Editing a minibinder against the ATP synthase epsilon chain

The target was the ATP synthase epsilon chain of Acinetobacter baumannii.

Target sequence: MATMQCDVVSVKESLYSGAVTMLIAKGAGGELGILPGHAPLVTLLQLGPIRVLLENGTEEIVYVSGGVLEVQPHVVTVLADTAIRADNLDEAAILEARKNAEQLLANQKSDLDSAAALAALAETAAQLETIRKIKNRAQ

Starting minibinder: MDYAEELKRIMKDLAKENPDLEGLYERLLRVFEVIKDKPEELKDAMKTVIVFLKVLAQMAEEKGDTKSAEKFKKMIEKVEKYKKEHQ

Nothing here was measured, and all structures and outcomes are computed predictions.

Round 1 combined L7->W in the binder's first helix with F52->E and M59->I in its third. L7 had rested against target V11 and F52 against target L79, while M59 grazed target L44. Predicted binding was reduced, and the starting design stayed the baseline. The variant could not be placed reliably. A charge facing a hydrophobic leucine may have been costly, but the edits cannot be separated.

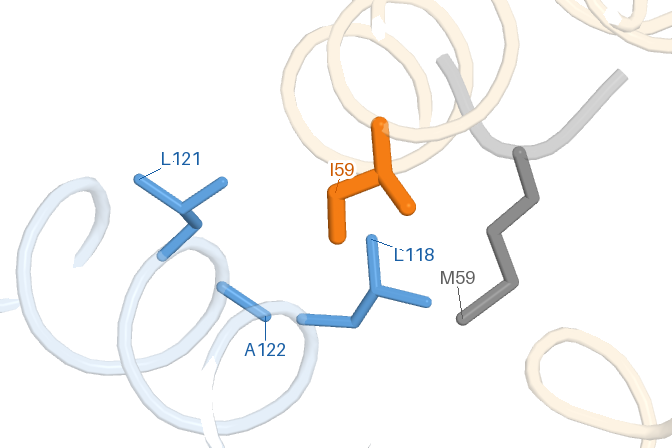
M59->I with the old binder laid onto the new pose, showing the old side chain in gray, the new in orange, and target L118, L121 and A122 in blue. Only one of the repeated predictions is pictured each time, with dashes for its possible hydrogen bonds; the discussion ignores those that don't recur across predictions.

Round 2 tried M11->F, D44->Y and Q58->N. On helix 1, M11 had touched target L79, A80 and D81. On helix 3, D44 had lain along target K12, E13 and S14, and Q58 against target V42, each making a hydrogen bond to the target backbone. The set was expected to reduce affinity and was dropped. With no trustworthy pose, loss of those hydrogen bonds is only a possible explanation.

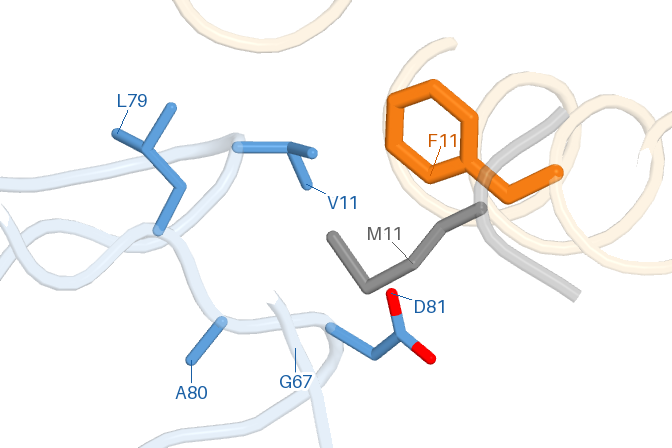
M11->F beside target V11, G67, L79, A80 and D81.

Round 3 made one edit, K8->N, at a helix 1 lysine that had contacted target V11 and D81. Predicted binding was reduced, so K8 stayed. The new placement was uncertain, but asparagine may have lacked the reach and positive charge that suited the acidic D81.

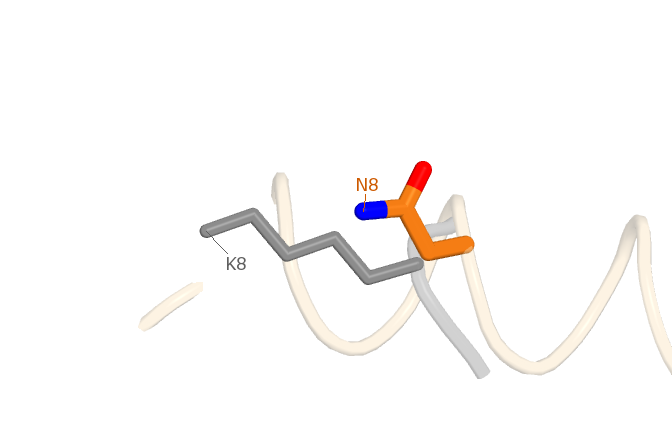
K8->N with the old binder laid onto the new pose and no target residue near enough to draw.

Round 4 brought L7->S, T48->L and F52->W. L7 had touched target V11, T48 on helix 3 had hydrogen bonded to that valine's backbone, and both T48 and F52 had met target L79. These edits were expected to reduce affinity and were discarded. No dependable contacts emerged, though serine offers less hydrophobic surface and tryptophan might have crowded the interface.

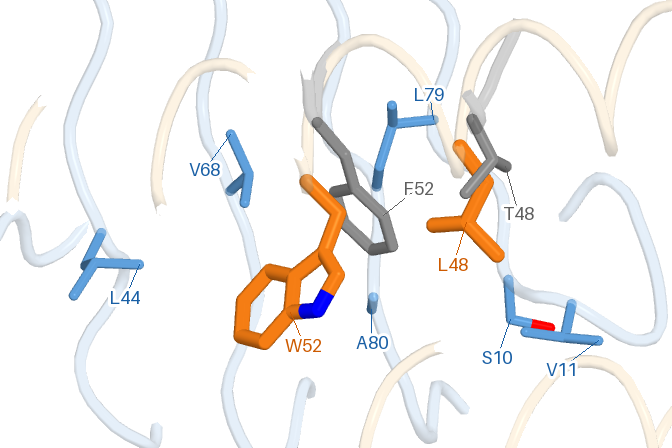
T48->L and F52->W near target V11, V68 and L79.

Round 5 introduced M11->R, A15->D and V51->I. M11 had sat against target L79, A80 and D81, its helix neighbor A15 had just brushed target L44, and V51 on helix 3 had covered target V68 and L79. Predicted binding was greatly improved, and this became the baseline.

The binder shifted, and R11 formed a salt bridge with target D81, hydrogen bonded to the backbone of target G67 and touched target V68. I51 kept the valine's partners and added target E70. Binder K47 gained a hydrogen bond to target T77, while binder L7 and D44 lost contacts with the target's V11 to E13 loop. Charge pairing and fuller packing plausibly outweighed placing the acidic D15 near target D81, although no edit was tested alone.

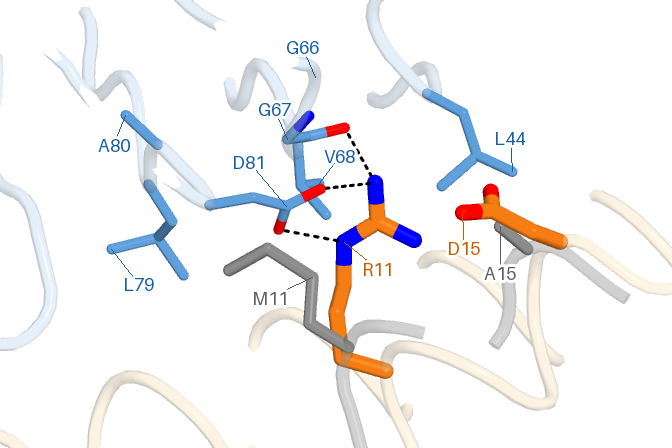
M11->R and A15->D among target L44, G67, V68 and D81.

Round 6 tested M59->F, where the methionine had scarcely reached target L44. The edit was expected to enhance affinity slightly and was carried forward. F59 settled against that leucine, probably because its broad ring offered more hydrophobic surface.

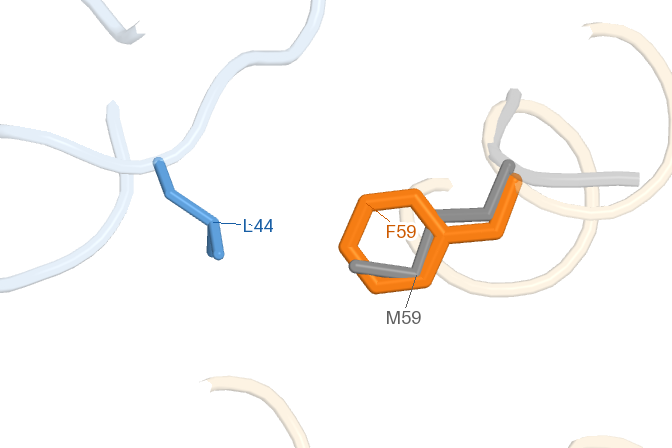
M59->F next to target L44.

Round 7 combined R11->T, I51->N and K54->T. R11 had engaged target G67, V68 and D81, and I51 target V68, E70 and L79. K54 on helix 3 had touched target V42 and formed a salt bridge with target E70. Predicted binding was sharply reduced, and the baseline stood. No reliable pose was found. The shorter, neutral replacements at 11 and 54 could not form salt bridges, and asparagine presumably suited the hydrophobic patch poorly.

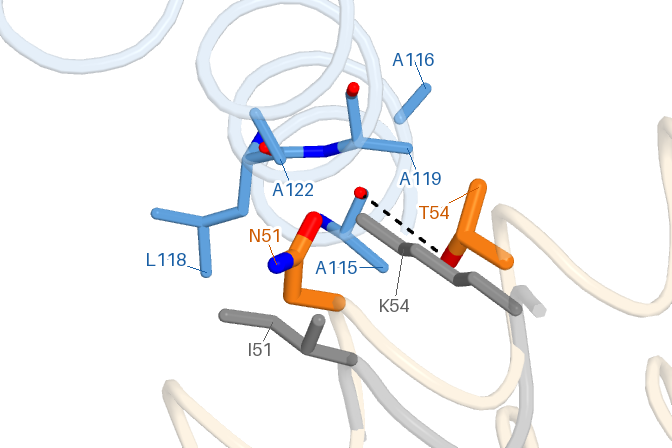
I51->N and K54->T with the old binder laid onto the new pose, near target A115, L118, A119 and A122.

Round 8 tried K8->I, K54->N and Q58->R. K8 had contacted target V11, K54 had paired with target E70, and both K54 and Q58 had leaned on target V42. The combination was expected to reduce affinity greatly and was rejected. Its placement was too uncertain to interpret. As in round 7, losing the lysine opposite target E70 was a suspect, but again it was not isolated.

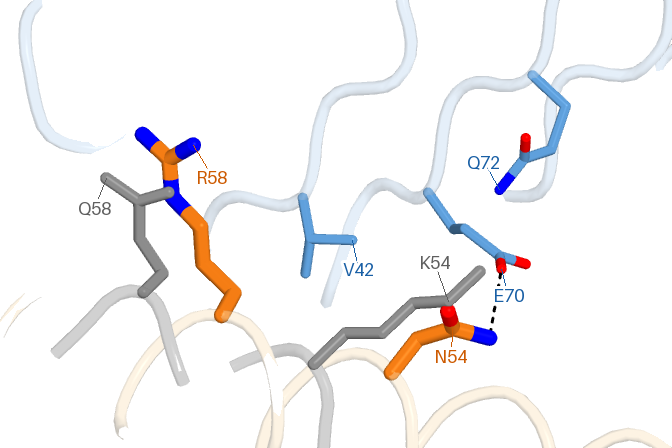
K54->N and Q58->R beside target V42, E70 and Q72.

Round 9 made the binder edits D44->L, F52->L and E70->K. In the baseline, F52 had touched target V68, while neither D44 nor the binder's own E70, on helix 4, had a consistent partner. Predicted binding was improved, and all three edits entered the baseline.

Binder L44 now nestled against target V9, K12 and E13, and L52 against target L79, whereas K70 made no lasting contact. Binder A4 and L7 also met target K12 and V11, respectively. Leucine at 44 probably fitted the valine and the nonpolar stems of the charged loop residues better than aspartate had, though the credit belongs to the set.

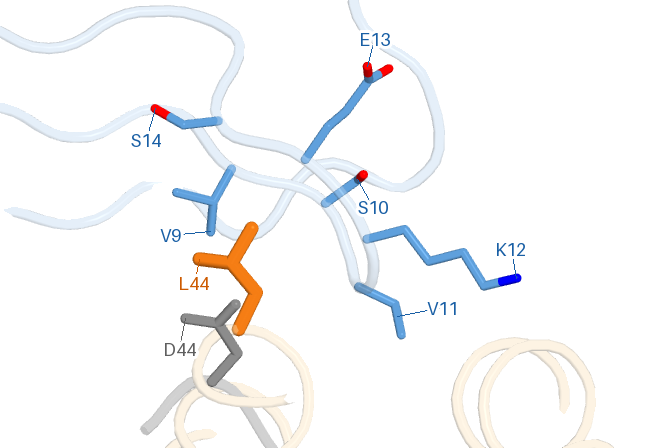
D44->L along target V9 through S14.

Round 10 brought Y3->W, L14->V and K47->M. On helix 1, Y3 had skimmed target V11 and K12, and L14 target L44. On helix 3, K47 had formed a salt bridge with target D7 and touched target T77. Predicted binding was essentially unchanged, so the baseline was kept. W3 met target K12, V14 target L44 and M47 target V9, perhaps trading the salt bridge for packing of similar value.

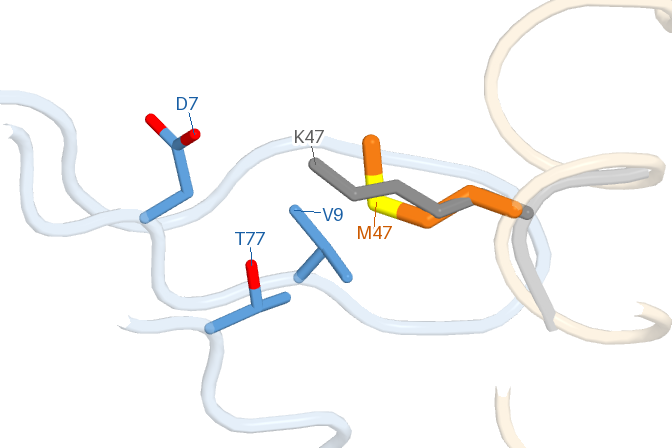
K47->M near target D7, V9 and T77.

Round 11 tested T48->F, where the threonine had rested on target L79. Little change in affinity was expected, and the edit was not kept. The ring also reached target S10 and V11, but binder R11 lost its hydrogen bond to target G67, which may have offset the added packing.

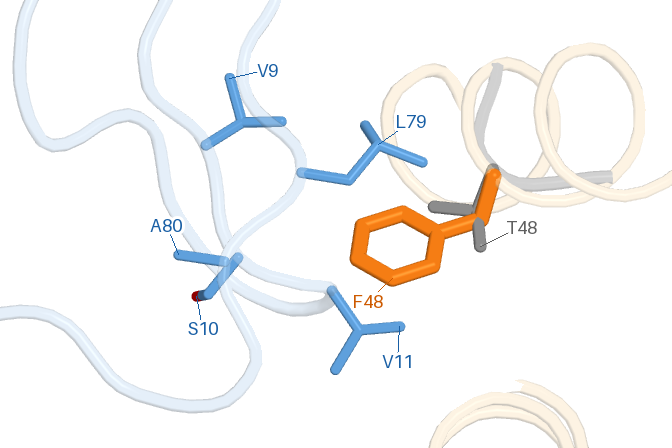
T48->F beside target S10, V11 and L79.

Round 12 combined I10->V on helix 1, T48->V on helix 3 and A69->V on helix 4. Only T48 had a regular partner, target L79. Predicted binding was about the same, and the baseline remained. V48 touched target V11 as well as L79, and binder L44 also reached V11. These modest swaps probably disturbed little.

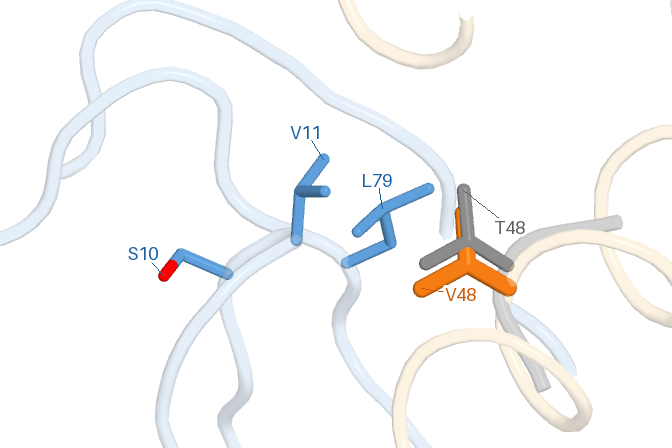
T48->V with target S10, V11 and L79.

Round 13 tried K47->S, shortening the lysine that had paired with target D7 and lain against target T77. This left predicted binding roughly unchanged and was not adopted. S47 had no stable target contact, and binder R11 lost its hydrogen bond to target G67, while binder K54 picked up target V42. The salt bridge to D7 therefore seemed dispensable, consistent with round 10.

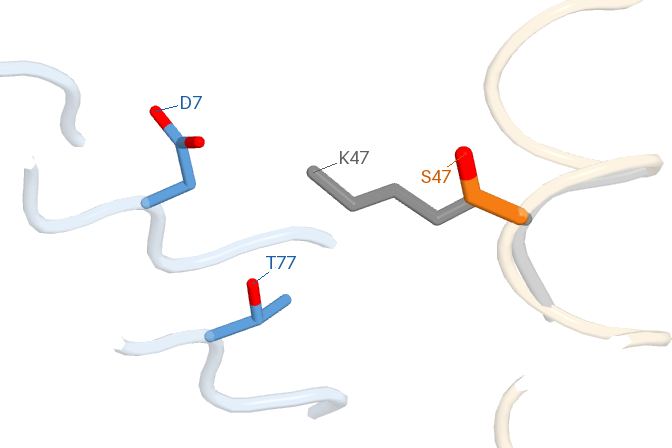
K47->S opposite target D7 and T77.

Round 14 introduced R11->L, T48->W and Q58->M. R11 had bonded to target G67 and D81, T48 had touched target L79, and Q58 target V42. Expected affinity hardly moved, and the baseline held.

L11 kept only its packing against target G67, and M58 stayed on target V42. W48 hydrogen bonded to the backbone of target S10 and spread over target V11, L79 and A80. Binder K8 took over the salt bridge with target D81, binder D15 no longer sat near that acid, and binder K47 lost its contacts. The gains may have compensated for the missing arginine.

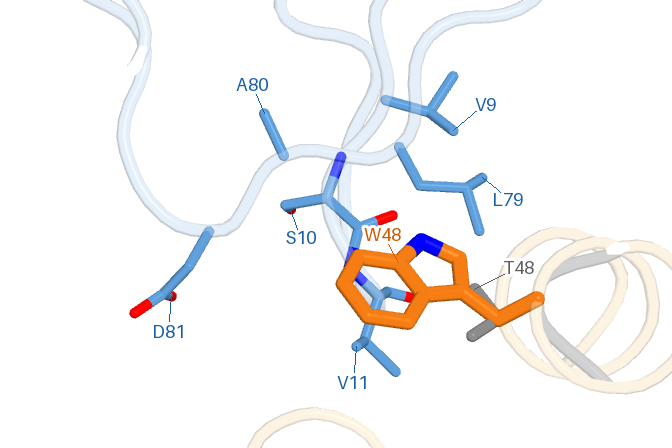
T48->W among target S10, V11, L79 and A80.

Round 15 tested T48->V alone, replacing the threonine that had contacted target L79. Predicted binding was effectively unchanged, so T48 stayed. V48 added target V11, but binder L7 lost that same contact, binder L44 left target K12, and binder R11 lost its hydrogen bond to target G67. Contacts appeared to be redistributed without net benefit.

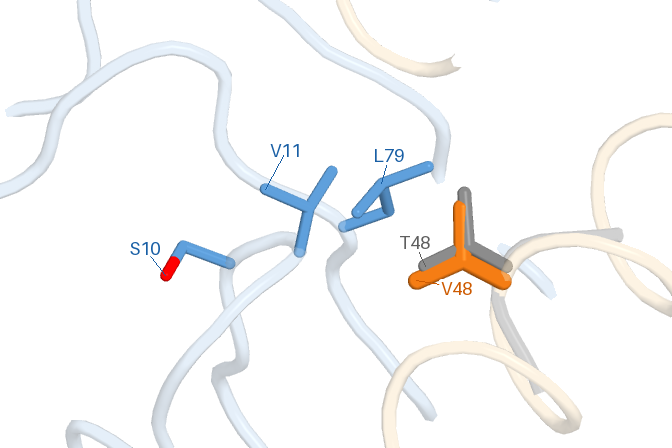
T48->V facing target S10, V11 and L79.

The best design overall came from round 9, with predicted binding greatly improved over the start. It carried M11->R, A15->D, D44->L, V51->I, F52->L, M59->F and E70->K.

Final sequence: MDYAEELKRIRKDLDKENPDLEGLYERLLRVFEVIKDKPEELKLAMKTVIILLKVLAQFAEEKGDTKSAKKFKKMIEKVEKYKKEHQ

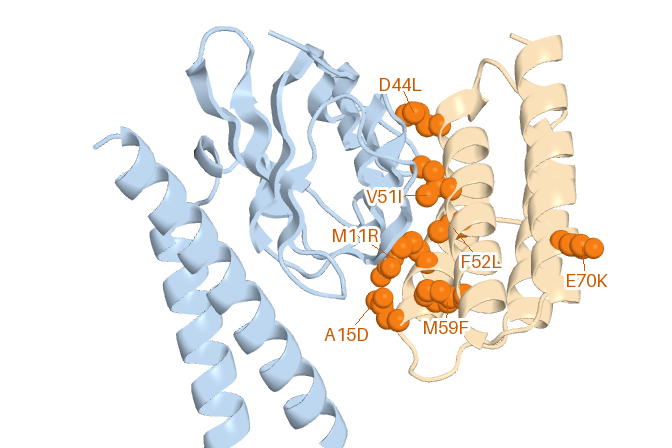
The final complex, with the target in pale blue, the binder in pale orange and side chains that differ from the start as orange spheres.

The predictions favored a hydrophobic face on binder helix 3 laid across the target's strands: I51, L52 and V55 over the patch formed by target V68 and L79, a leucine at 44 against target V9 and its neighboring loop, and a phenylalanine at 59 against target L44. Only the small gain from F59 was traced to a single edit. Around this patch, they favored positive side chains facing target acids, with binder K54 at E70 and binder R11, or possibly K8, at D81.

Binder position 47 did not need its charge, and position 48 accepted threonine, valine or an aromatic residue in the later baseline without a predicted gain. The predictions argued against asparagine at binder position 8 and, less specifically, against combinations that put polar or acidic residues at 51 or 52 or removed the lysine at 54.